The starting design is a 78-residue minibinder that lays its first strand along a strand-rich stretch of an acyltransferase from Enterobacteriaceae. Every structure and outcome described here is a model prediction, not an experimental result.

Target sequence: MEAETYIGPNCLIGPNVVIKKFAIIGPNVSVVGHDHIFDKVGVPIIYSGRPHGEAKTYIGKDAWIGAGSIILSGVNIGSGAIVAAGSVVTKNIPECTIYGGVPARFIKNRFSEDDKMKHLNLIENENLTGDYCE

Starting binder sequence: SDDILFVANQTITVREGDRSVNVTVLIQRFEDRARVTVTADGERKVYELPKDDPRYLSDWERTRDEFAERIAAEIFAR

Backbone hydrogen bonds join binder Ile4 to target Ile19, binder Val7 to target Ile13, and binder Asn9 to target Asn10 and Cys11. The binder's Ile4, Leu5, Phe6, Val7, Leu26 and Trp60 rest against a largely hydrophobic surface, while its Asp3 and Arg44 form salt bridges with target Lys20 and Glu2, respectively. Each trial is compared with the baseline, the best design so far.

In the first trial the binder carries I4F/N9D/R33Q, and it is predicted to bind far less well than the baseline. No reliable binding mode emerges. Binder Ile4 had packed against target Thr5 and Ile19, and binder Asn9 had hydrogen bonded to the backbone of target Ile7 and Gly8. A bulky ring at the first site or a charge at the second may fit poorly, but the trial cannot separate them.

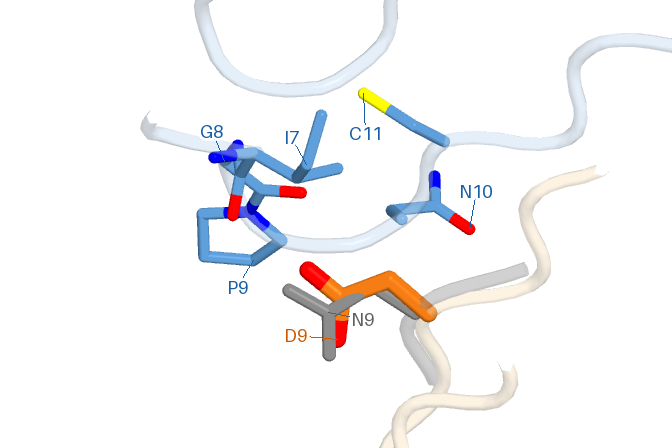
N9D overlaid on the baseline pose, with the old side chain gray, the new one orange and target residues Ile7 to Cys11 blue. These views use one predicted model apiece and draw its polar contacts as dashes; only those that persist from model to model count as bonds in the text.

The F6S/N9Y variant, set against the baseline, is a roughly equivalent binder in the model. Binder Ser6 loses the phenylalanine's packing on target Leu12 and Gly14, while Tyr9 keeps the backbone pairing and lies against target Ile7, Gly8 and Pro9. Binder Val7 and Leu26 also stop packing on target Ile13 and Ile7, respectively. Gains and losses may cancel, and the baseline stays.

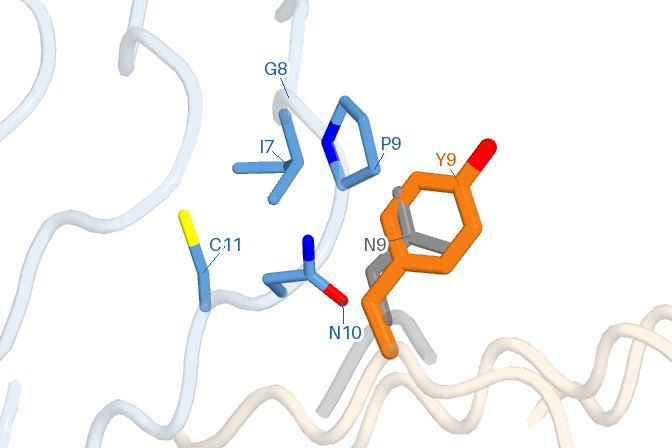
N9Y beside target residues Ile7 to Cys11.

All told, the D2P/F6M/A8I variant is predicted to bind more weakly. Its placement is uncertain. Binder Asp2 and Ala8 had only grazed the target, so replacing the flat Phe6 ring with flexible methionine is one possible cause, although the proline or the larger isoleucine could also interfere.

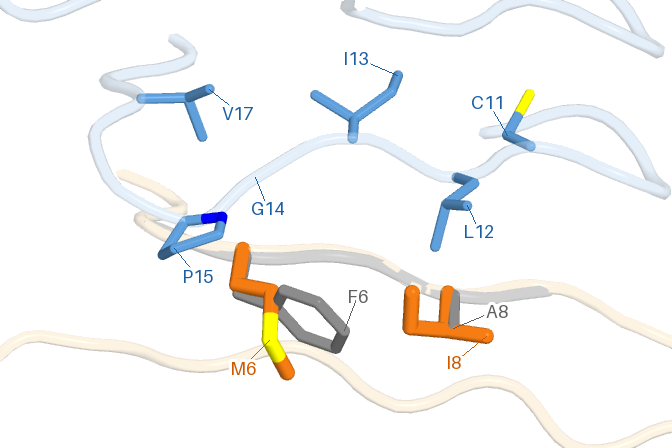
F6M and A8I near target Cys11, Leu12 and Gly14.

For I4D/F6M/V7Y, the computed verdict is a severely impaired binder. The model cannot settle on a complex. Aspartate puts a charge where binder Ile4 met target Ile19, and tyrosine needs much more room than binder Val7 occupied against target Ile7 and Ile13. Either could disturb the strand pairing.

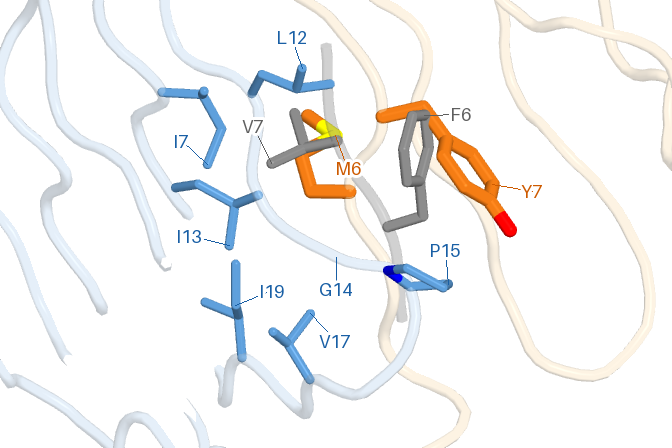
V7Y and F6M overlaid on the baseline pose, near target Ile7, Leu12 and Ile13.

L5T/F6L is expected to weaken binding. Binder Leu5 had packed against target Val18, whereas Thr5 only brushes target Gly14 to Val17. Binder Leu6 meets target Pro15 in place of Leu12 and Gly14. The pair probably covers the hydrophobic surface less well.

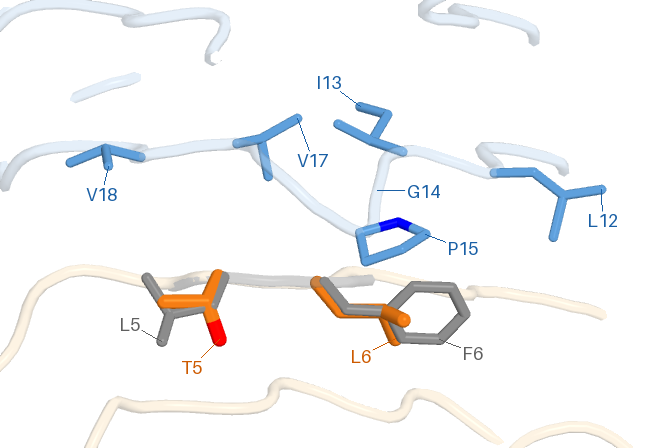
F6L and L5T near target Leu12, Pro15 and Val18.

Modeling suggests that N9A/Q10L/R44V greatly loosens binding. No dependable pose remains. Alanine lacks the polar side chain that binder Asn9 offered the target backbone, and valine cannot replace the salt bridge from binder Arg44 to target Glu2. Either loss may matter, while binder Gln10 had made only glancing contact.

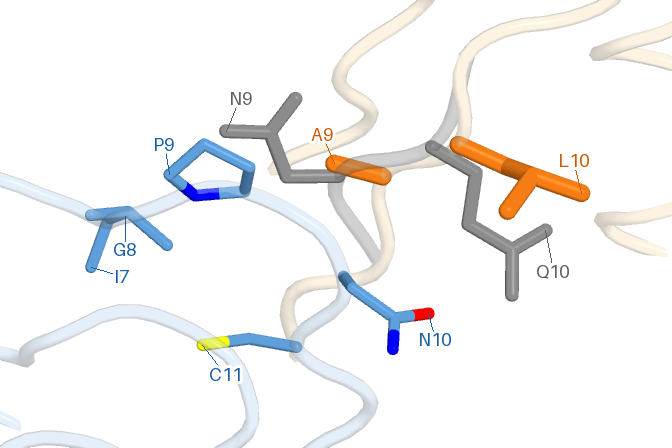
N9A and Q10L overlaid on the baseline pose, beside target Ile7 to Cys11.

Carrying I4L/V7T/A8F, the binder falls far short of the baseline in predicted binding. Its position on the target is unresolved. Leucine favors a strand less than isoleucine does, threonine brings a hydroxyl to where binder Val7 met target Ile7 and Ile13, and phenylalanine adds bulk near target Cys11 and Leu12. Any of these could contribute.

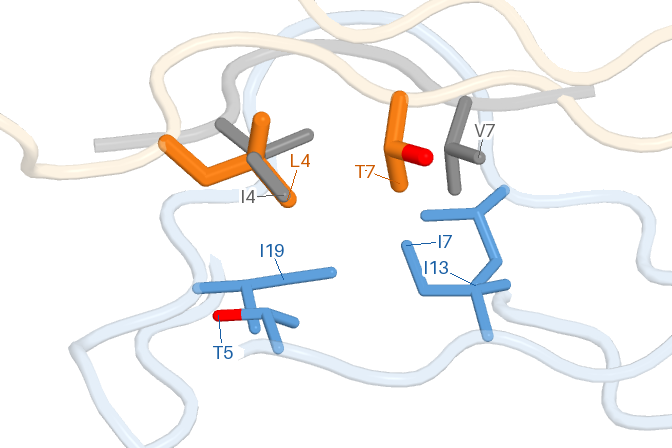
I4L and V7T with target Thr5, Ile7, Ile13 and Ile19.

Set against the baseline, F6L/R35P/E48Q is predicted to be a much weaker binder. It finds no convincing seat on the target. Besides losing the Phe6 ring, the binder gains a proline in its third strand, where Arg35 had scarcely reached the target. Proline lacks the amide hydrogen used in strand pairing, so the fold itself may suffer.

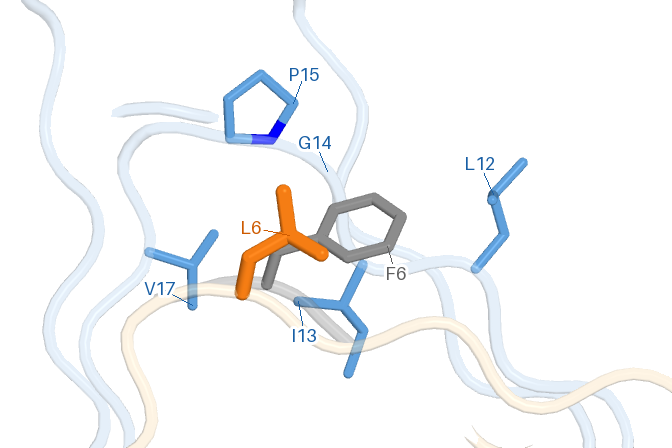
F6L near target Leu12, Gly14 and Pro15.

Overall, the T24S/W60Y variant binds more strongly in the model. Binder Tyr60, on the helix, packs against target Leu12 as tryptophan did, and binder position 24 makes no lasting contact with either side chain. The smaller ring may fit better, but the contacts do not explain the gain. Both changes enter the baseline.

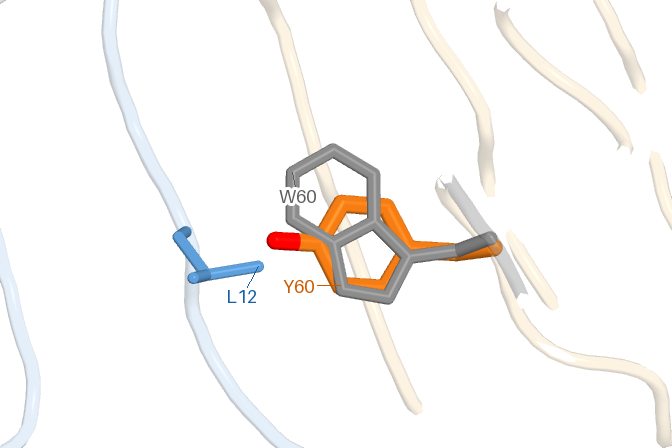
W60Y beside target Leu12.

For V7A/I75V/F76L, the predicted verdict is an improved binder. Binder Ala7 keeps the backbone hydrogen bond to target Ile13 and still touches target Ile7, though it no longer packs on Ile13. A small side chain may let the strand settle more easily, or the two helix changes, which have no steady target contact, may act through the fold. All three are carried forward.

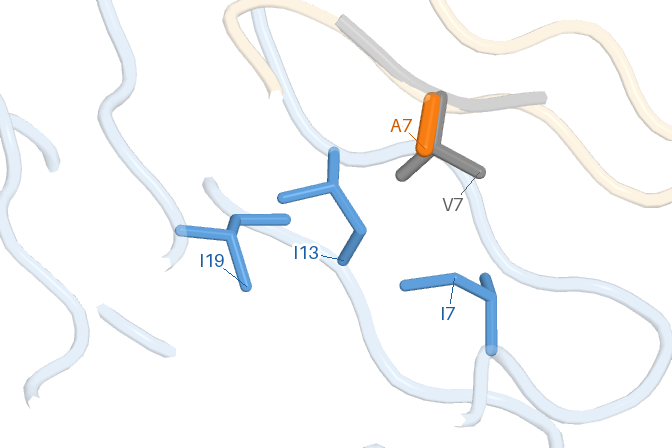
V7A with target Ile7, Ile13 and Ile19.

L26I/Y60F is expected to reduce binding. Binder Ile26, branched closer to the backbone, loses the leucine's contact with target Ile7, while Phe60 still packs on target Leu12. Elsewhere, a salt bridge forms between binder Asp2 and target Lys21, and one between binder Arg35 and target Glu2 disappears. The lost packing is a plausible cause, though the missing tyrosine hydroxyl may also count.

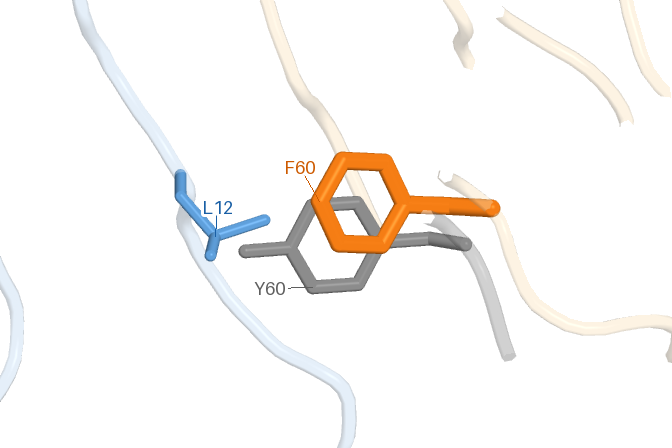
Y60F beside target Leu12.

The modeled complex suggests that N9S/D18G/A34L tightens binding. Binder Asn9 had reached the backbone of target Ile7 and Gly8. Ser9 instead hydrogen bonds to that of target Gly8, Asn10 and Cys11, keeping the main-chain pairing and the contact with target Pro9. Its short hydroxyl side chain may suit this turn, although binder Gly18 and Leu34 could help from outside the interface. Binder Ala7 no longer packs on target Ile7. This variant becomes the baseline.

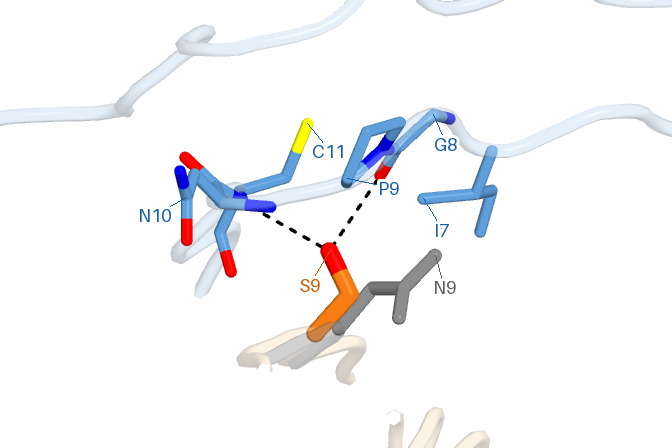
N9S beside target Ile7 to Cys11.

With I4K/S9V/E48A, the binder is predicted to underperform the baseline by a wide margin. The model cannot place it reliably. Lysine brings charge to the site of binder Ile4, beside hydrophobic target Ile19, and valine lacks the hydroxyl of binder Ser9, so both ends of the paired segment may be compromised.

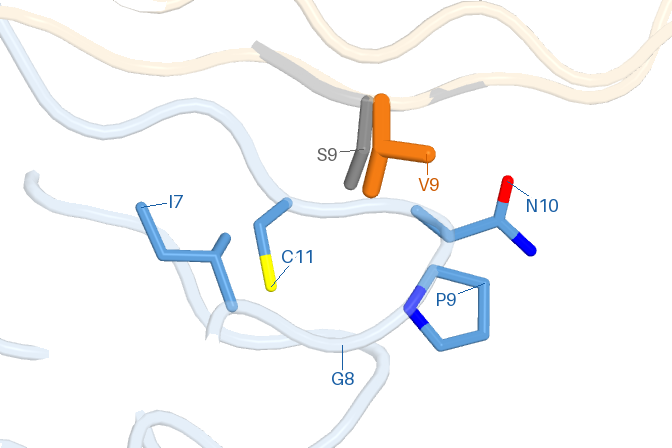
S9V overlaid on the baseline pose, beside target Ile7 to Cys11.

The S9N/Y60W/E69V variant is a weaker binder than the baseline in the model. Binder Asn9 resumes its earlier hydrogen bonds, Trp60 packs on target Leu12, and binder Ala7 regains target Ile7. The result is consistent with a preference for Ser9, Tyr60 or both, but binder Val69, off the interface, could also be responsible.

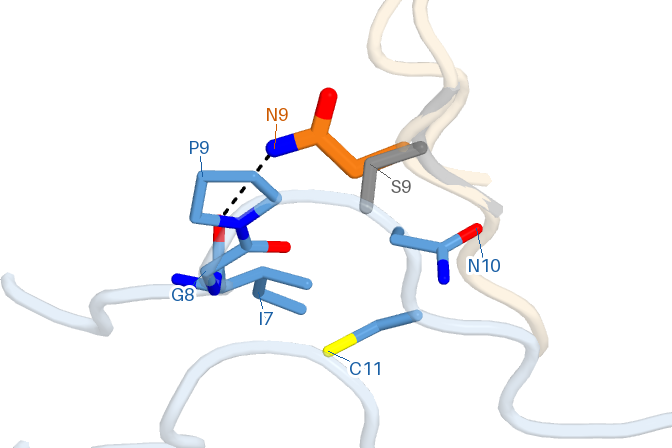
S9N beside target Ile7 to Cys11.

Taken together, the changes A7V/S9H/L34A make predicted binding far weaker. Yet the backbone pairing survives, binder Val7 packs on target Ile7, and binder His9 bonds to the backbone of target Ile7 and Gly8. These contacts do not account for so large a drop. Crowding along the strand may contribute, as may losing whatever support Leu34 gives the binder's fold.

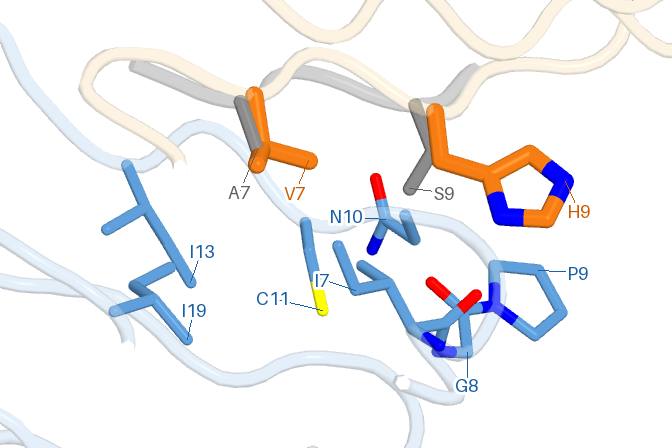
S9H and A7V with target Ile7 to Cys11, Ile13 and Ile19.

A7M/R33H is expected to weaken binding sharply. Binder Met7 keeps the alanine's backbone bond and adds packing against target Ile7, Cys11, Ile13 and Ile19, while binder position 33 stays out of steady contact. More contact need not mean a better fit: the long side chain may strain the pairing, though an indirect effect of His33 cannot be excluded.

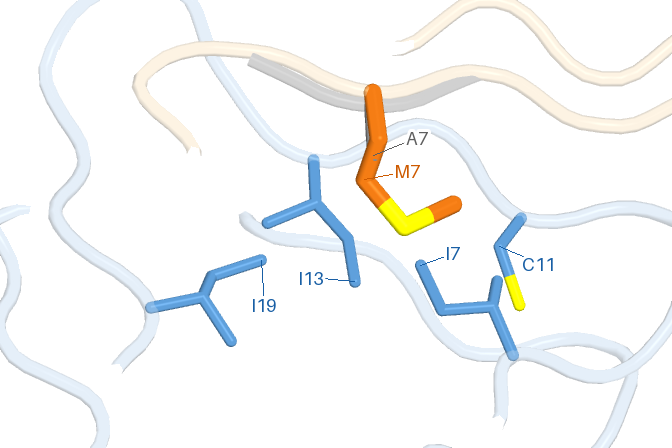
A7M among target Ile7, Cys11, Ile13 and Ile19.

The best design overall carries V7A/N9S/D18G/T24S/A34L/W60Y/I75V/F76L. It is predicted to bind far better than the starting design, and its interface is modeled with confidence.

Final binder sequence: SDDILFAASQTITVREGGRSVNVSVLIQRFEDRLRVTVTADGERKVYELPKDDPRYLSDYERTRDEFAERIAAEVLAR

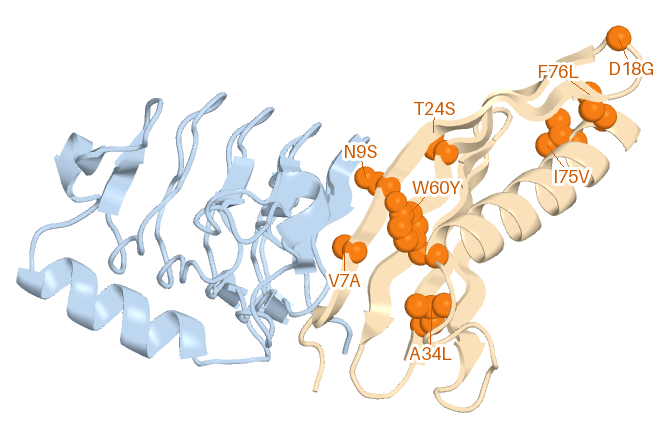
The final complex, with the target pale blue, the binder pale orange and side chains that differ from the start as orange spheres.

Against this target, the predictions favor a binder strand whose positions 4, 7 and 9 pair with the backbone of target Ile19, Ile13, and Asn10 and Cys11, respectively. The favored side chains are isoleucine at 4, a small residue such as alanine at 7, and serine at 9 to hydrogen bond with the target's turn, although tyrosine at 9 is tolerated in one combination. Around this pairing, binder Phe6 and Tyr60 cover target Leu12 with aromatic rings, binder Leu26 reaches target Ile7, and binder Asp3 forms a salt bridge with target Lys20.

The predictions disfavor variants with charge at binder position 4, bulky or polar residues at 7, aspartate, histidine or aliphatic residues at 9, or proline in the third strand. Because every trial combines changes, each of these single-position preferences remains an inference.